Designing a minibinder for an archaeal polyamine aminopropyltransferase

The target is polyamine aminopropyltransferase from Archaea.

Target sequence: MSKVPGPIVLMEPLSGKTSLIIKINAIHVSKRSKYQGILIVDTDDYGRTLVLDDYIQSSYYDEIYYHESLVHPAVTTHPRPSDVLILGGGEGATLREVLKHNTVKRAVMVDIDGDVVELSKKYLPQMHQGAFDDPRSEVRIEDGFVYVENALKRGEKFDVVIMDLTDPYSSDIAKQLYTPEFFGKVKRLLREDGIVVTQAGNSFYFPEAYDYVLQGVKGNFPIIAEYSVWIPSFGYAVNFVLGSLKHDPHSLSAEEVDKRLSERGVRAEFYSGKTHIALMNMPVIKKILRV

Starting binder: MSFRDDDGPWRFIFNSKQKNEDIIDRLVNLARSVLRLETDLSEEEIEEVLKEVRRELRKAGPKREEGGFKEFEFSFKELFEMAERVKRRR

The predicted pose of the binder on its target:
């Protein structure tokens, strides 16, 4: 028997000083789109995994914690969500979760990278689970900034805007969608009781980038929620920032959340009334800096 | 189980837009940790080995660059062979 070859590994940075090493069983996609490197691989601990540039975006075994936490607090807090805009989310899982709410009549998903959408359709069926084929869904391959500007000119309005973009510190593509000025455009795109939610990266390793996103939302919305969830394949707690014009997610009881989920036909693995309360009351994780 | 049990090089996958020197710095830091765990070398001896590791990684460069990603090989067998050569100079 000849020598056994060494493993194929991904070295994912958590910071400039800390990395994860993750063994890869198979590579299904290794492609550079016009915008980014796209890797779809199999791993033992996390299952099938989507990587964009240097960073894991989601994995089969833990994506539900990310996607339910991104979508359901905002959409459930809105009492009658009908029109939802998703910026990013090309793997289709955010669209999947939005469409679980039977009040939703129109879900528009805008991703700049058509290669991510097409490769996700082929290689990530458990992420989208048919969401791209739902008659309520509208998938657009377009720059999210341009889409929002044109939607404003057309007088379009949404009840909820969900920003499912790559981190502001990892991608030049997404940076212009995290500015205070862009959140102002999102506010104008929302109905008078509308809600925005964005993933906001990693408050522990990149607190300045997190605070930039937070201050942009705070400057535009009277009601703010900050929450996070630990994602094993990321190796950190991902942060979310919710901005609301009228409806306060902190004022909902667990029972009212459960009632809305039941009436809307939402089946969730992680999110519930109790989970909503937990998410709304857990402090954001930052370094404890003492002398 | 130690890194000494691995005969073939590990294949590390990185975004092709990362600078080769940044990738090499990460691999050198991994090598430093492995030498601390798996050898009795002094810190001075470890840094001597790492100079050779860096030189060899620069010389080799990425083994493959395809699909927006590049691949560096790293042989722990060769790392320990370098470590033994430094140890023999005692």
């Amino acid at each position: 028997m000849s020598k056994v070859p060494g493993p194929i590994v991904l070295m994912e940075p958590l910071s400039g000083k800390t990395s994860l090493i993750i063994k890869i069983n198979a590579i299904h996609v290794s492609k550079r789109s016009k915008y980014q490197g796209i890797l779809i691989v199999d791993t033992d601990d996390y299952g099938r995994t989507l990587v964009l540039d240097d960073y894991i975006q989601s994995s089969y075994y833990d994506e539900i914690y990310y996607h339910e936490s991104l979508v359901h607090p905002a959409v459930t807090t809105h009492p009658r969500p009908s029109d939802v805009l998703i910026l990013g989310g090309g793997e289709g899982a955010t669209l999947r979760e939005v469409l679980k709410h039977n009040t939703v009549k129109r879900a528009v998903m805008v991703d700049i990278d058509g290669d991510v959408v097409e490769l996700s359709k082929k290689y990530l069926p458990q992420m989208h689970q048919g969401a791209f084929d739902d008659p309520r869904s509208e998938v657009r391959i377009e720059d999210g900034f341009v889409y929002v500007e044109n939607a404003l000119k057309r007088g379009e309005k949404f009840d909820v805007v969900i920003m499912d973009l790559t981190d502001p510190y990892s991608s030049d593509i997404a940076k212009q969608l995290y500015t205070p000025e862009f959140f102002g455009k999102v506010k104008r795109l929302l109905r008078e009781d509308g809600i925005v939610v964005t993933q906001a990266g990693n408050s522990f390793y990149f607190p300045e980038a997190y605070d930039y996103v937070l201050q942009g939302v705070k400057g535009n919305f009277p009601i703010i929620a900050e929450y996070s969830v630990w994602i094993p394949s990321f190796g950190y707690a991902v942060n979310f920032v919710l901005g609301s014009l009228k409806h306060d997610p902190h004022s909902l009881s667990a029972e009212e959340v459960d009632k809305r989920l039941s009436e809307r036909g939402v089946r969730a693995e992680f999110y519930s009334g109790k989970t909503h309360i937990a998410l709304m009351n857990m402090p954001v994780i930052k370094k404890i800096l003492r002398v | 189980m130690s890194f000494r049990d691995d005969d073939g090089p590990w294949r590390f996958i990185f975004n092709s837009k990362q600078k080769n020197e940044d990738i090499i710095d990460r691999l050198v830091n991994l090598a430093r940790s492995v030498l601390r765990l798996e050898t009795d070398l002094s810190e001075e001896e470890i840094e001597e080995v790492l100079k050779e590791v860096r030189r060899e990684l620069r010389k080799a460069g990425p083994k493959r660059e395809e699909g927006g990603f590049k691949e560096f090989e790293f042989s722990f067998k060769e790392l320990f062979e370098m470590a033994e050569r430094v140890k023999r100079r005692r």

Every structure and binding outcome here is computed rather than measured.

I'd call D7E+W10Q+K17R a heavy loser for predicted binding. In the starting binder, D7 touches target K3, W10 rests against target P7 and V9, and K17 sits near the similarly charged target R32. The mutant cannot be placed on the target with confidence. Losing tryptophan's broad ring from the binder's first strand is a plausible cause, but the three edits can't be separated.

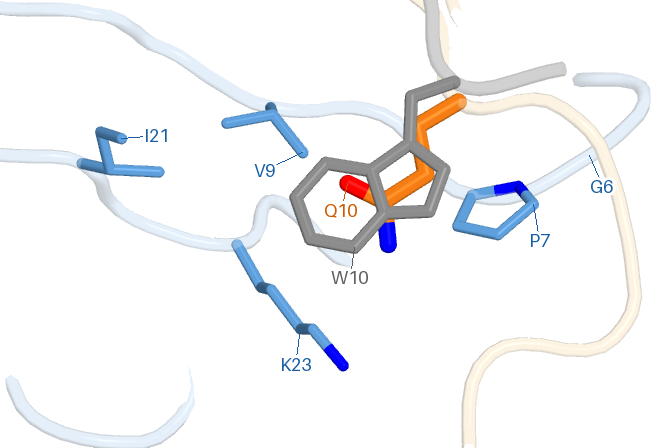
W10Q beside target P7, V9 and K23, with the old side chain gray, the new one orange and target residues blue. Dashes in these pictures mark polar contacts in a single prediction; the discussion ignores those that don't recur across predictions.

For I13M, the call is no real difference in predicted binding. Methionine keeps this strand position's contact with target I8 and its backbone hydrogen bond to target V9. It also reaches target I27, without apparent benefit, so isoleucine stays.

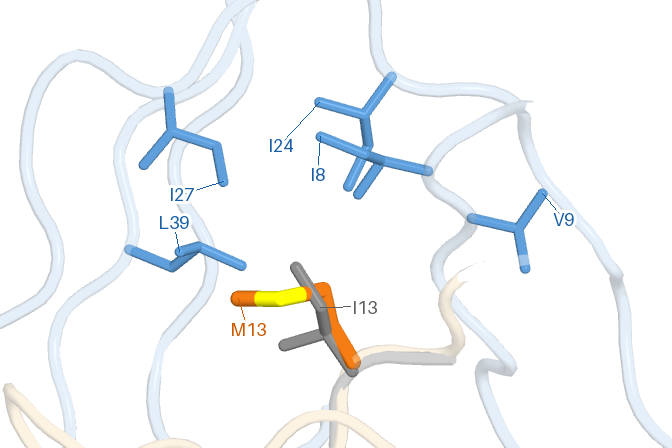
I13M with target I8, V9 and I27.

With R11E+I13S+K17Q, the binder's predicted hold loosens sharply. Binder R11 and I13 normally pair with the target's backbone and flank its I8, whereas the mutant has no reliable bound structure. Serine offers little nonpolar surface and may undermine that pairing, though the two charge changes could also matter.

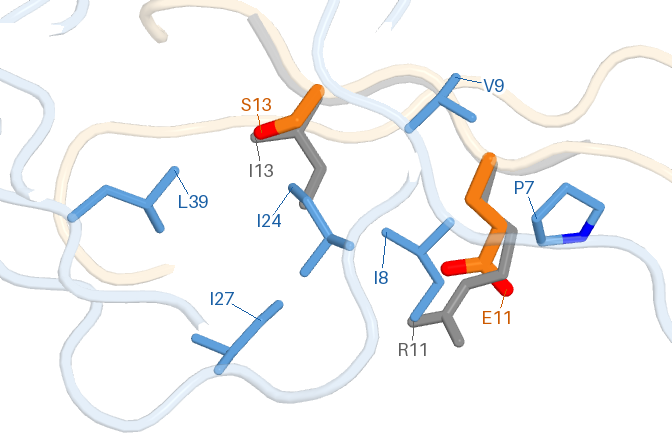
I13S and R11E alongside target P7, I8 and V9.

The G8T+S16E+E66I mutant is predicted to be a better binder than the start, and it becomes the best design so far. Binder S16, in a loop, had no stable partner, but glutamate forms a salt bridge with target R32. Binder T8 gives up glycine's backbone hydrogen bond to target V4, while I66 retains the one to target S30. Binder N15 also gains hydrogen bonds to target D53 and D54. The new charge pair is an appealing explanation, though it isn't tested alone.

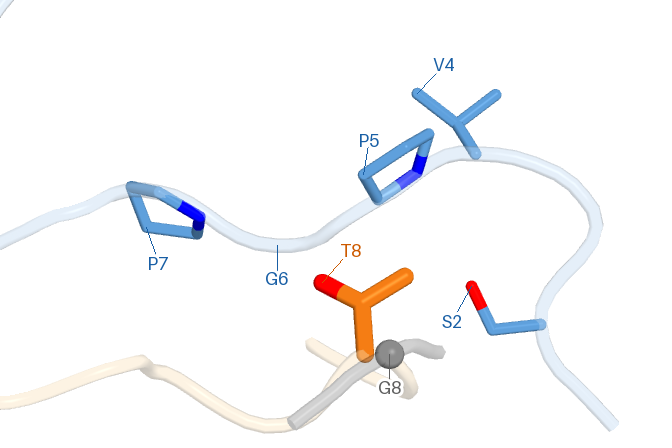
G8T near target V4, G6 and P7.

The predicted outcome of L30I is a loss of binding. Both side chains reach from the binder's first helix to target M11 and I21, so the contacts don't explain it. Isoleucine branches closer to the backbone and may suit the helix less well.

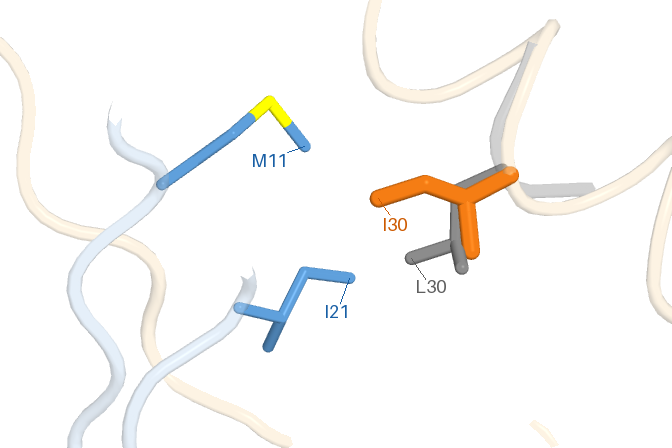
L30I with target M11 and I21.

Changing back with T8G leaves the modelled hold neither tighter nor looser. Either residue only grazes the target loop around V4 and G6. Threonine stays, but the earlier gain probably comes from S16E, E66I or both.

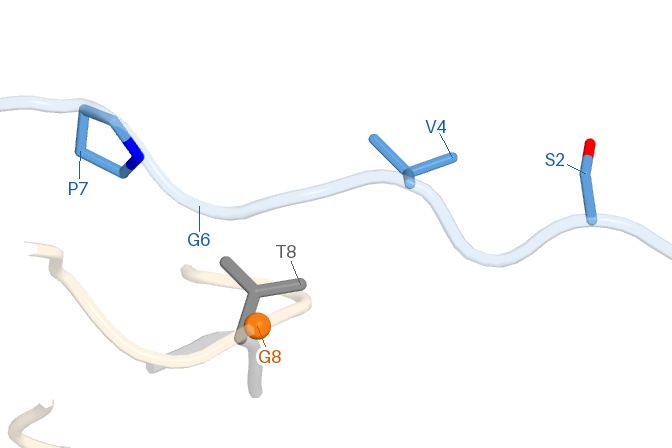
T8G beside target V4, G6 and P7.

I'd rate W10V+R11L+G67M a loser for predicted binding, by a wide margin. Binder V10 still meets target P7 and V9 but no longer reaches K23, and L11 trades target I8 for V4. In the binder's loop, methionine loses glycine's backbone hydrogen bonds to target S30 and K31, and neighbouring I66 loses its own to S30. That close approach may need glycine, although any of the edits could contribute.

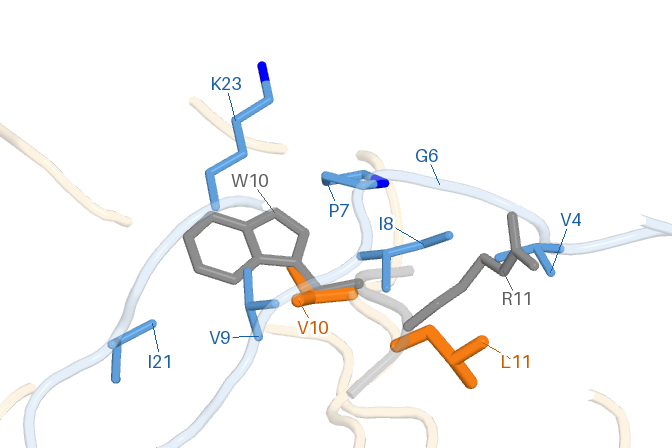
R11L and W10V among target V4, P7, I8, V9 and K23.

For R26F, the prediction is far worse binding. Arginine extends from the binder's first helix across target M11 and P13, while phenylalanine touches only M11. Binder L30 also loses target M11 and I21, and N15 loses its backbone bond to target D54. The rigid ring may keep the helix from seating where a flexible chain fits.

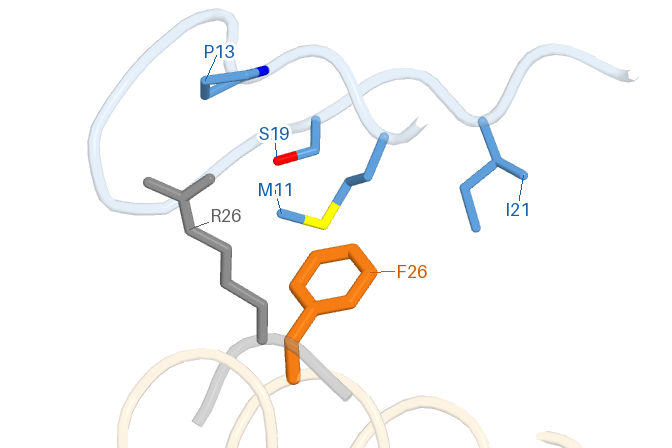
R26F near target M11, P13 and I21.

With R11I+N15G+F69W, the computed hold loosens greatly. Binder I11 preserves arginine's contacts, but G15 has no side chain to hydrogen-bond with target D53. Binder W69 covers target G37, I38 and L39 as phenylalanine did, and adds V51 and D53. Extra contacts don't guarantee a gain: glycine may destabilize the strand, or the larger ring may fit awkwardly.

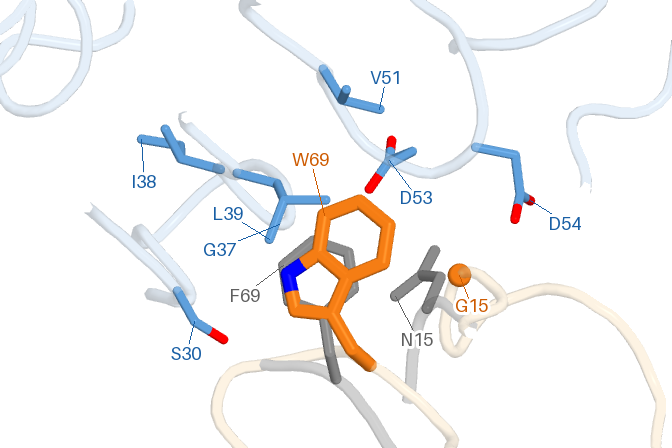
F69W and N15G with target G37, I38, L39, V51, D53 and D54.

The N15S mutant is expected to bind better than the best design so far, and takes its place. Serine keeps asparagine's hydrogen bonds to target D53 and D54. The difference appears at binder K17, which leaves the positive target R32, forms a salt bridge with target D53 and hydrogen-bonds to the backbone of target Y35. The smaller side chain seems to make room for lysine to swap repulsion for attraction.

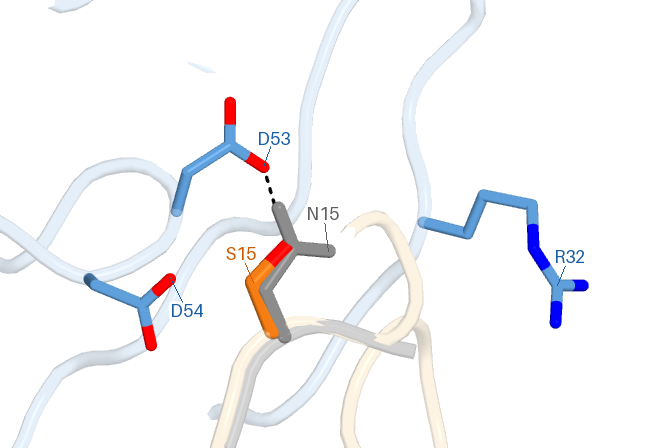
N15S with target R32, D53 and D54.

The outcome of S15H is a drop in predicted binding. Histidine maintains the bonds to target D53 and D54, but binder K17 loses its links to target D53 and Y35. This supports the idea that bulk at binder position 15 obstructs the lysine.

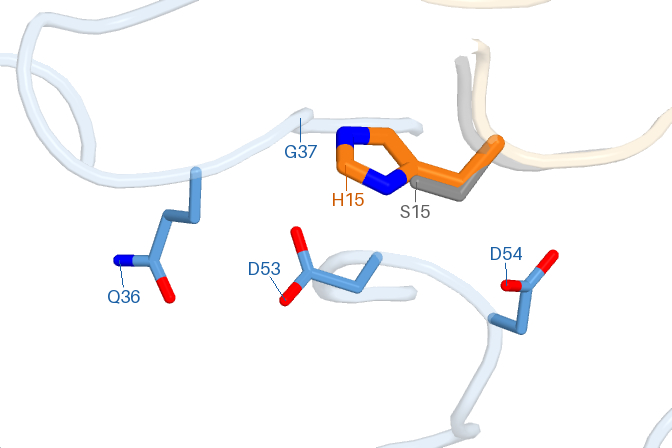
S15H beside target D53 and D54.

The edit T8S has little effect on the computed hold. Serine hydrogen-bonds to the backbone of target V4, which threonine only brushed. A bond between loops may gain little over bonding to water, and T8 remains.

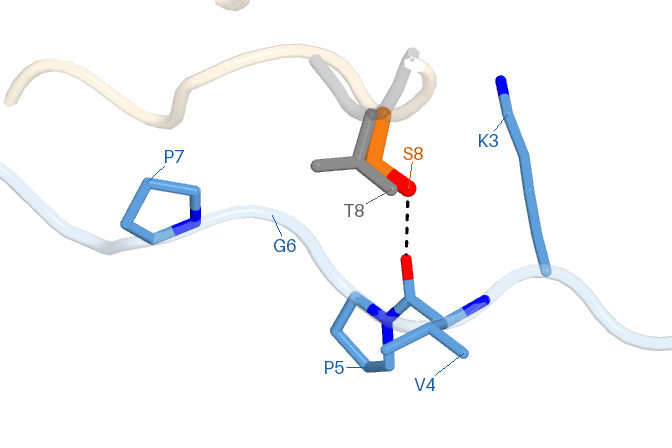
T8S along the target loop from K3 to P7.

I'd call Q18V neutral for predicted binding. This binder loop position loses its hydrogen bond to target D54, while binder R26 picks up a salbridge with that same aspartate, perhaps compensating. Glutamine is kept.

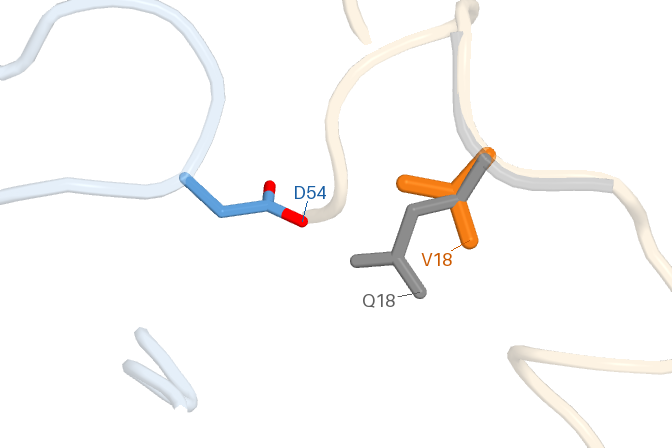
Q18V next to target D54.

For R11Y+Q18N+F69R, the call is much worse predicted binding. Binder Y11 leaves target I8 for V4, P5 and G6, while N18 still bonds to target D54. Binder R69 finds backbone hydrogen bonds at target G37 and D53 but loses I38, and the binder's I66 and G67 lose bonds to target S30 and K31. A charged group probably suits this largely nonpolar patch poorly, though F69R isn't isolated.

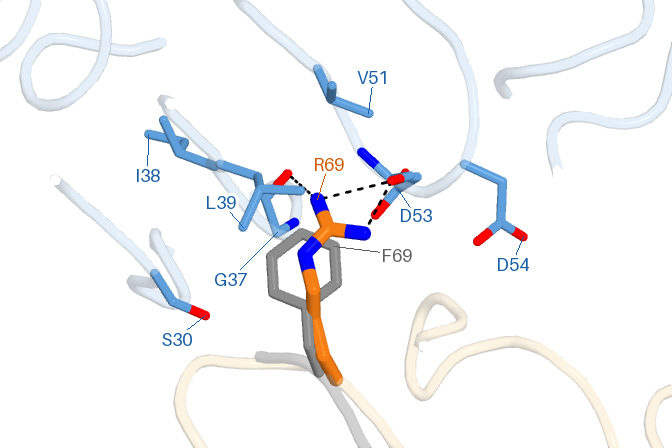
F69R among target G37, I38, L39 and D53.

With Q18K, the modelled hold is essentially unchanged. Lysine replaces the hydrogen bond to target D54 with a salt bridge, whose attraction may be offset by the cost of shedding water. Since valine also does about as well, the position looks tolerant, and Q18 stays.

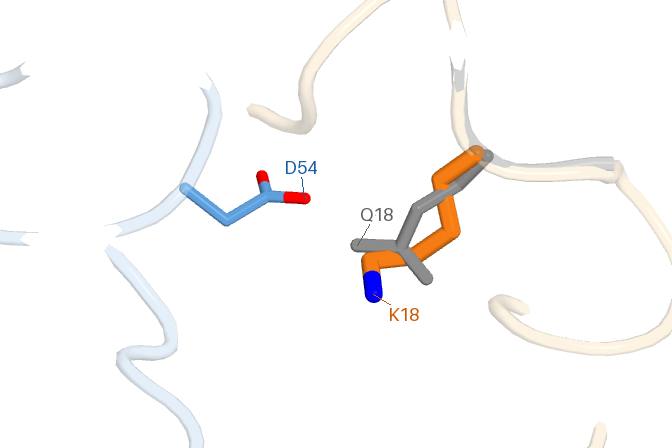
Q18K next to target D54.

The D6Y mutant is a better predicted binder than the best design so far, and is carried forward. Aspartate made no lasting contact from this binder loop, whereas tyrosine lies against target V4 and P7. Binder D5 and D7 gain backbone hydrogen bonds to target V4, although W10 loses target K23 and F12 loses target I21. Aromatic rings pair well with proline, and this one may anchor the loop.

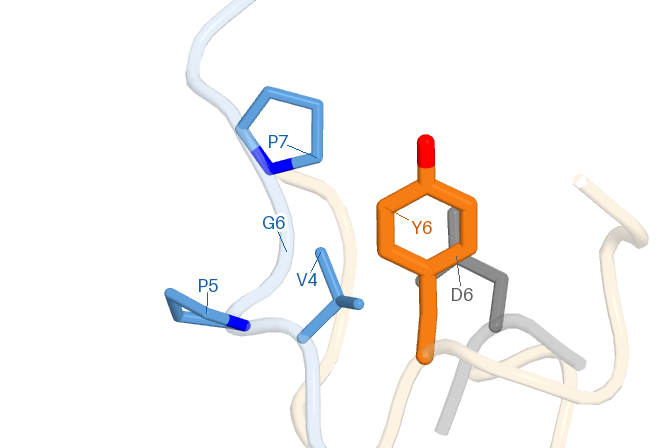
D6Y with target V4, P5, G6 and P7.

The predicted outcome of Y6I+I13V+F14R is weaker binding. Binder I6 has no stable contact, and the neighbouring backbone bonds to target V4 disappear. Binder V13 retains isoleucine's contacts, and R14 still touches target M11 while adding a salt bridge to target D54. Releasing the loop is a likely cause, but the strand edits may share the blame.

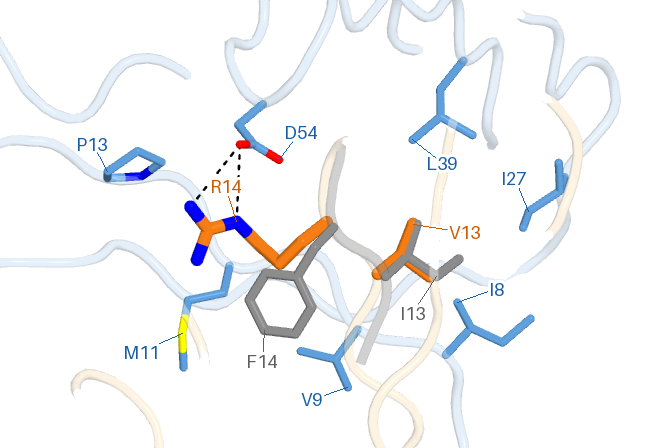
I13V and F14R with target I8, V9, M11 and D54.

The best design overall is D6Y+G8T+N15S+S16E+E66I. It is predicted to bind far better than the start, with a confidently modelled interface.

Final binder: MSFRDYDTPWRFIFSEKQKNEDIIDRLVNLARSVLRLETDLSEEEIEEVLKEVRRELRKAGPKREIGGFKEFEFSFKELFEMAERVKRRR

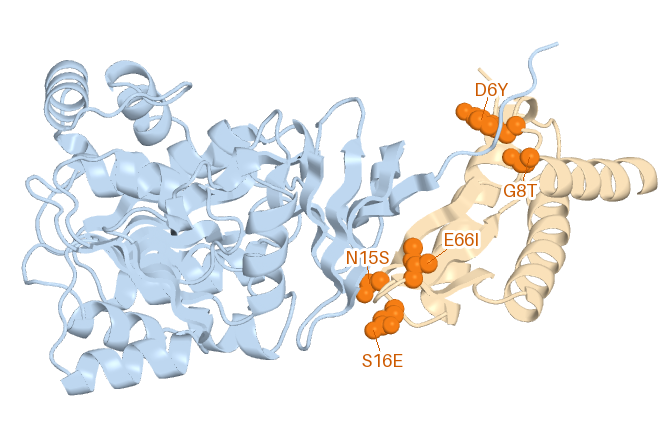
The final complex, with the target pale blue, the binder pale orange and side chains that differ from the start as orange spheres.

The predictions favor a binder strand that pairs with the backbone of target P7 and V9, with W10, R11, F12, I13 and F14 covering the target from P7 to M11. Methionine also serves at binder position 13. From the helix, they favor a flexible R26 over target M11 and L30 against target M11 and I21. The best design also keeps a tiny G67 beside the backbone of target S30 to R32, and an aromatic F69 on target G37 to L39, though those positions change only alongside others.

Around that core, the predictions favor tyrosine at binder position 6 for target V4 and P7, an acidic E16 facing target R32, and a small polar residue at binder position 15 that lets K17 reach target D53. Binder positions 8 and 18 are forgiving. The single edits to avoid are phenylalanine at 26, isoleucine at 30 and histidine at 15. With less certainty, the predictions also argue against shrinking W10, making position 13 polar, enlarging G67 or putting a charge at 69.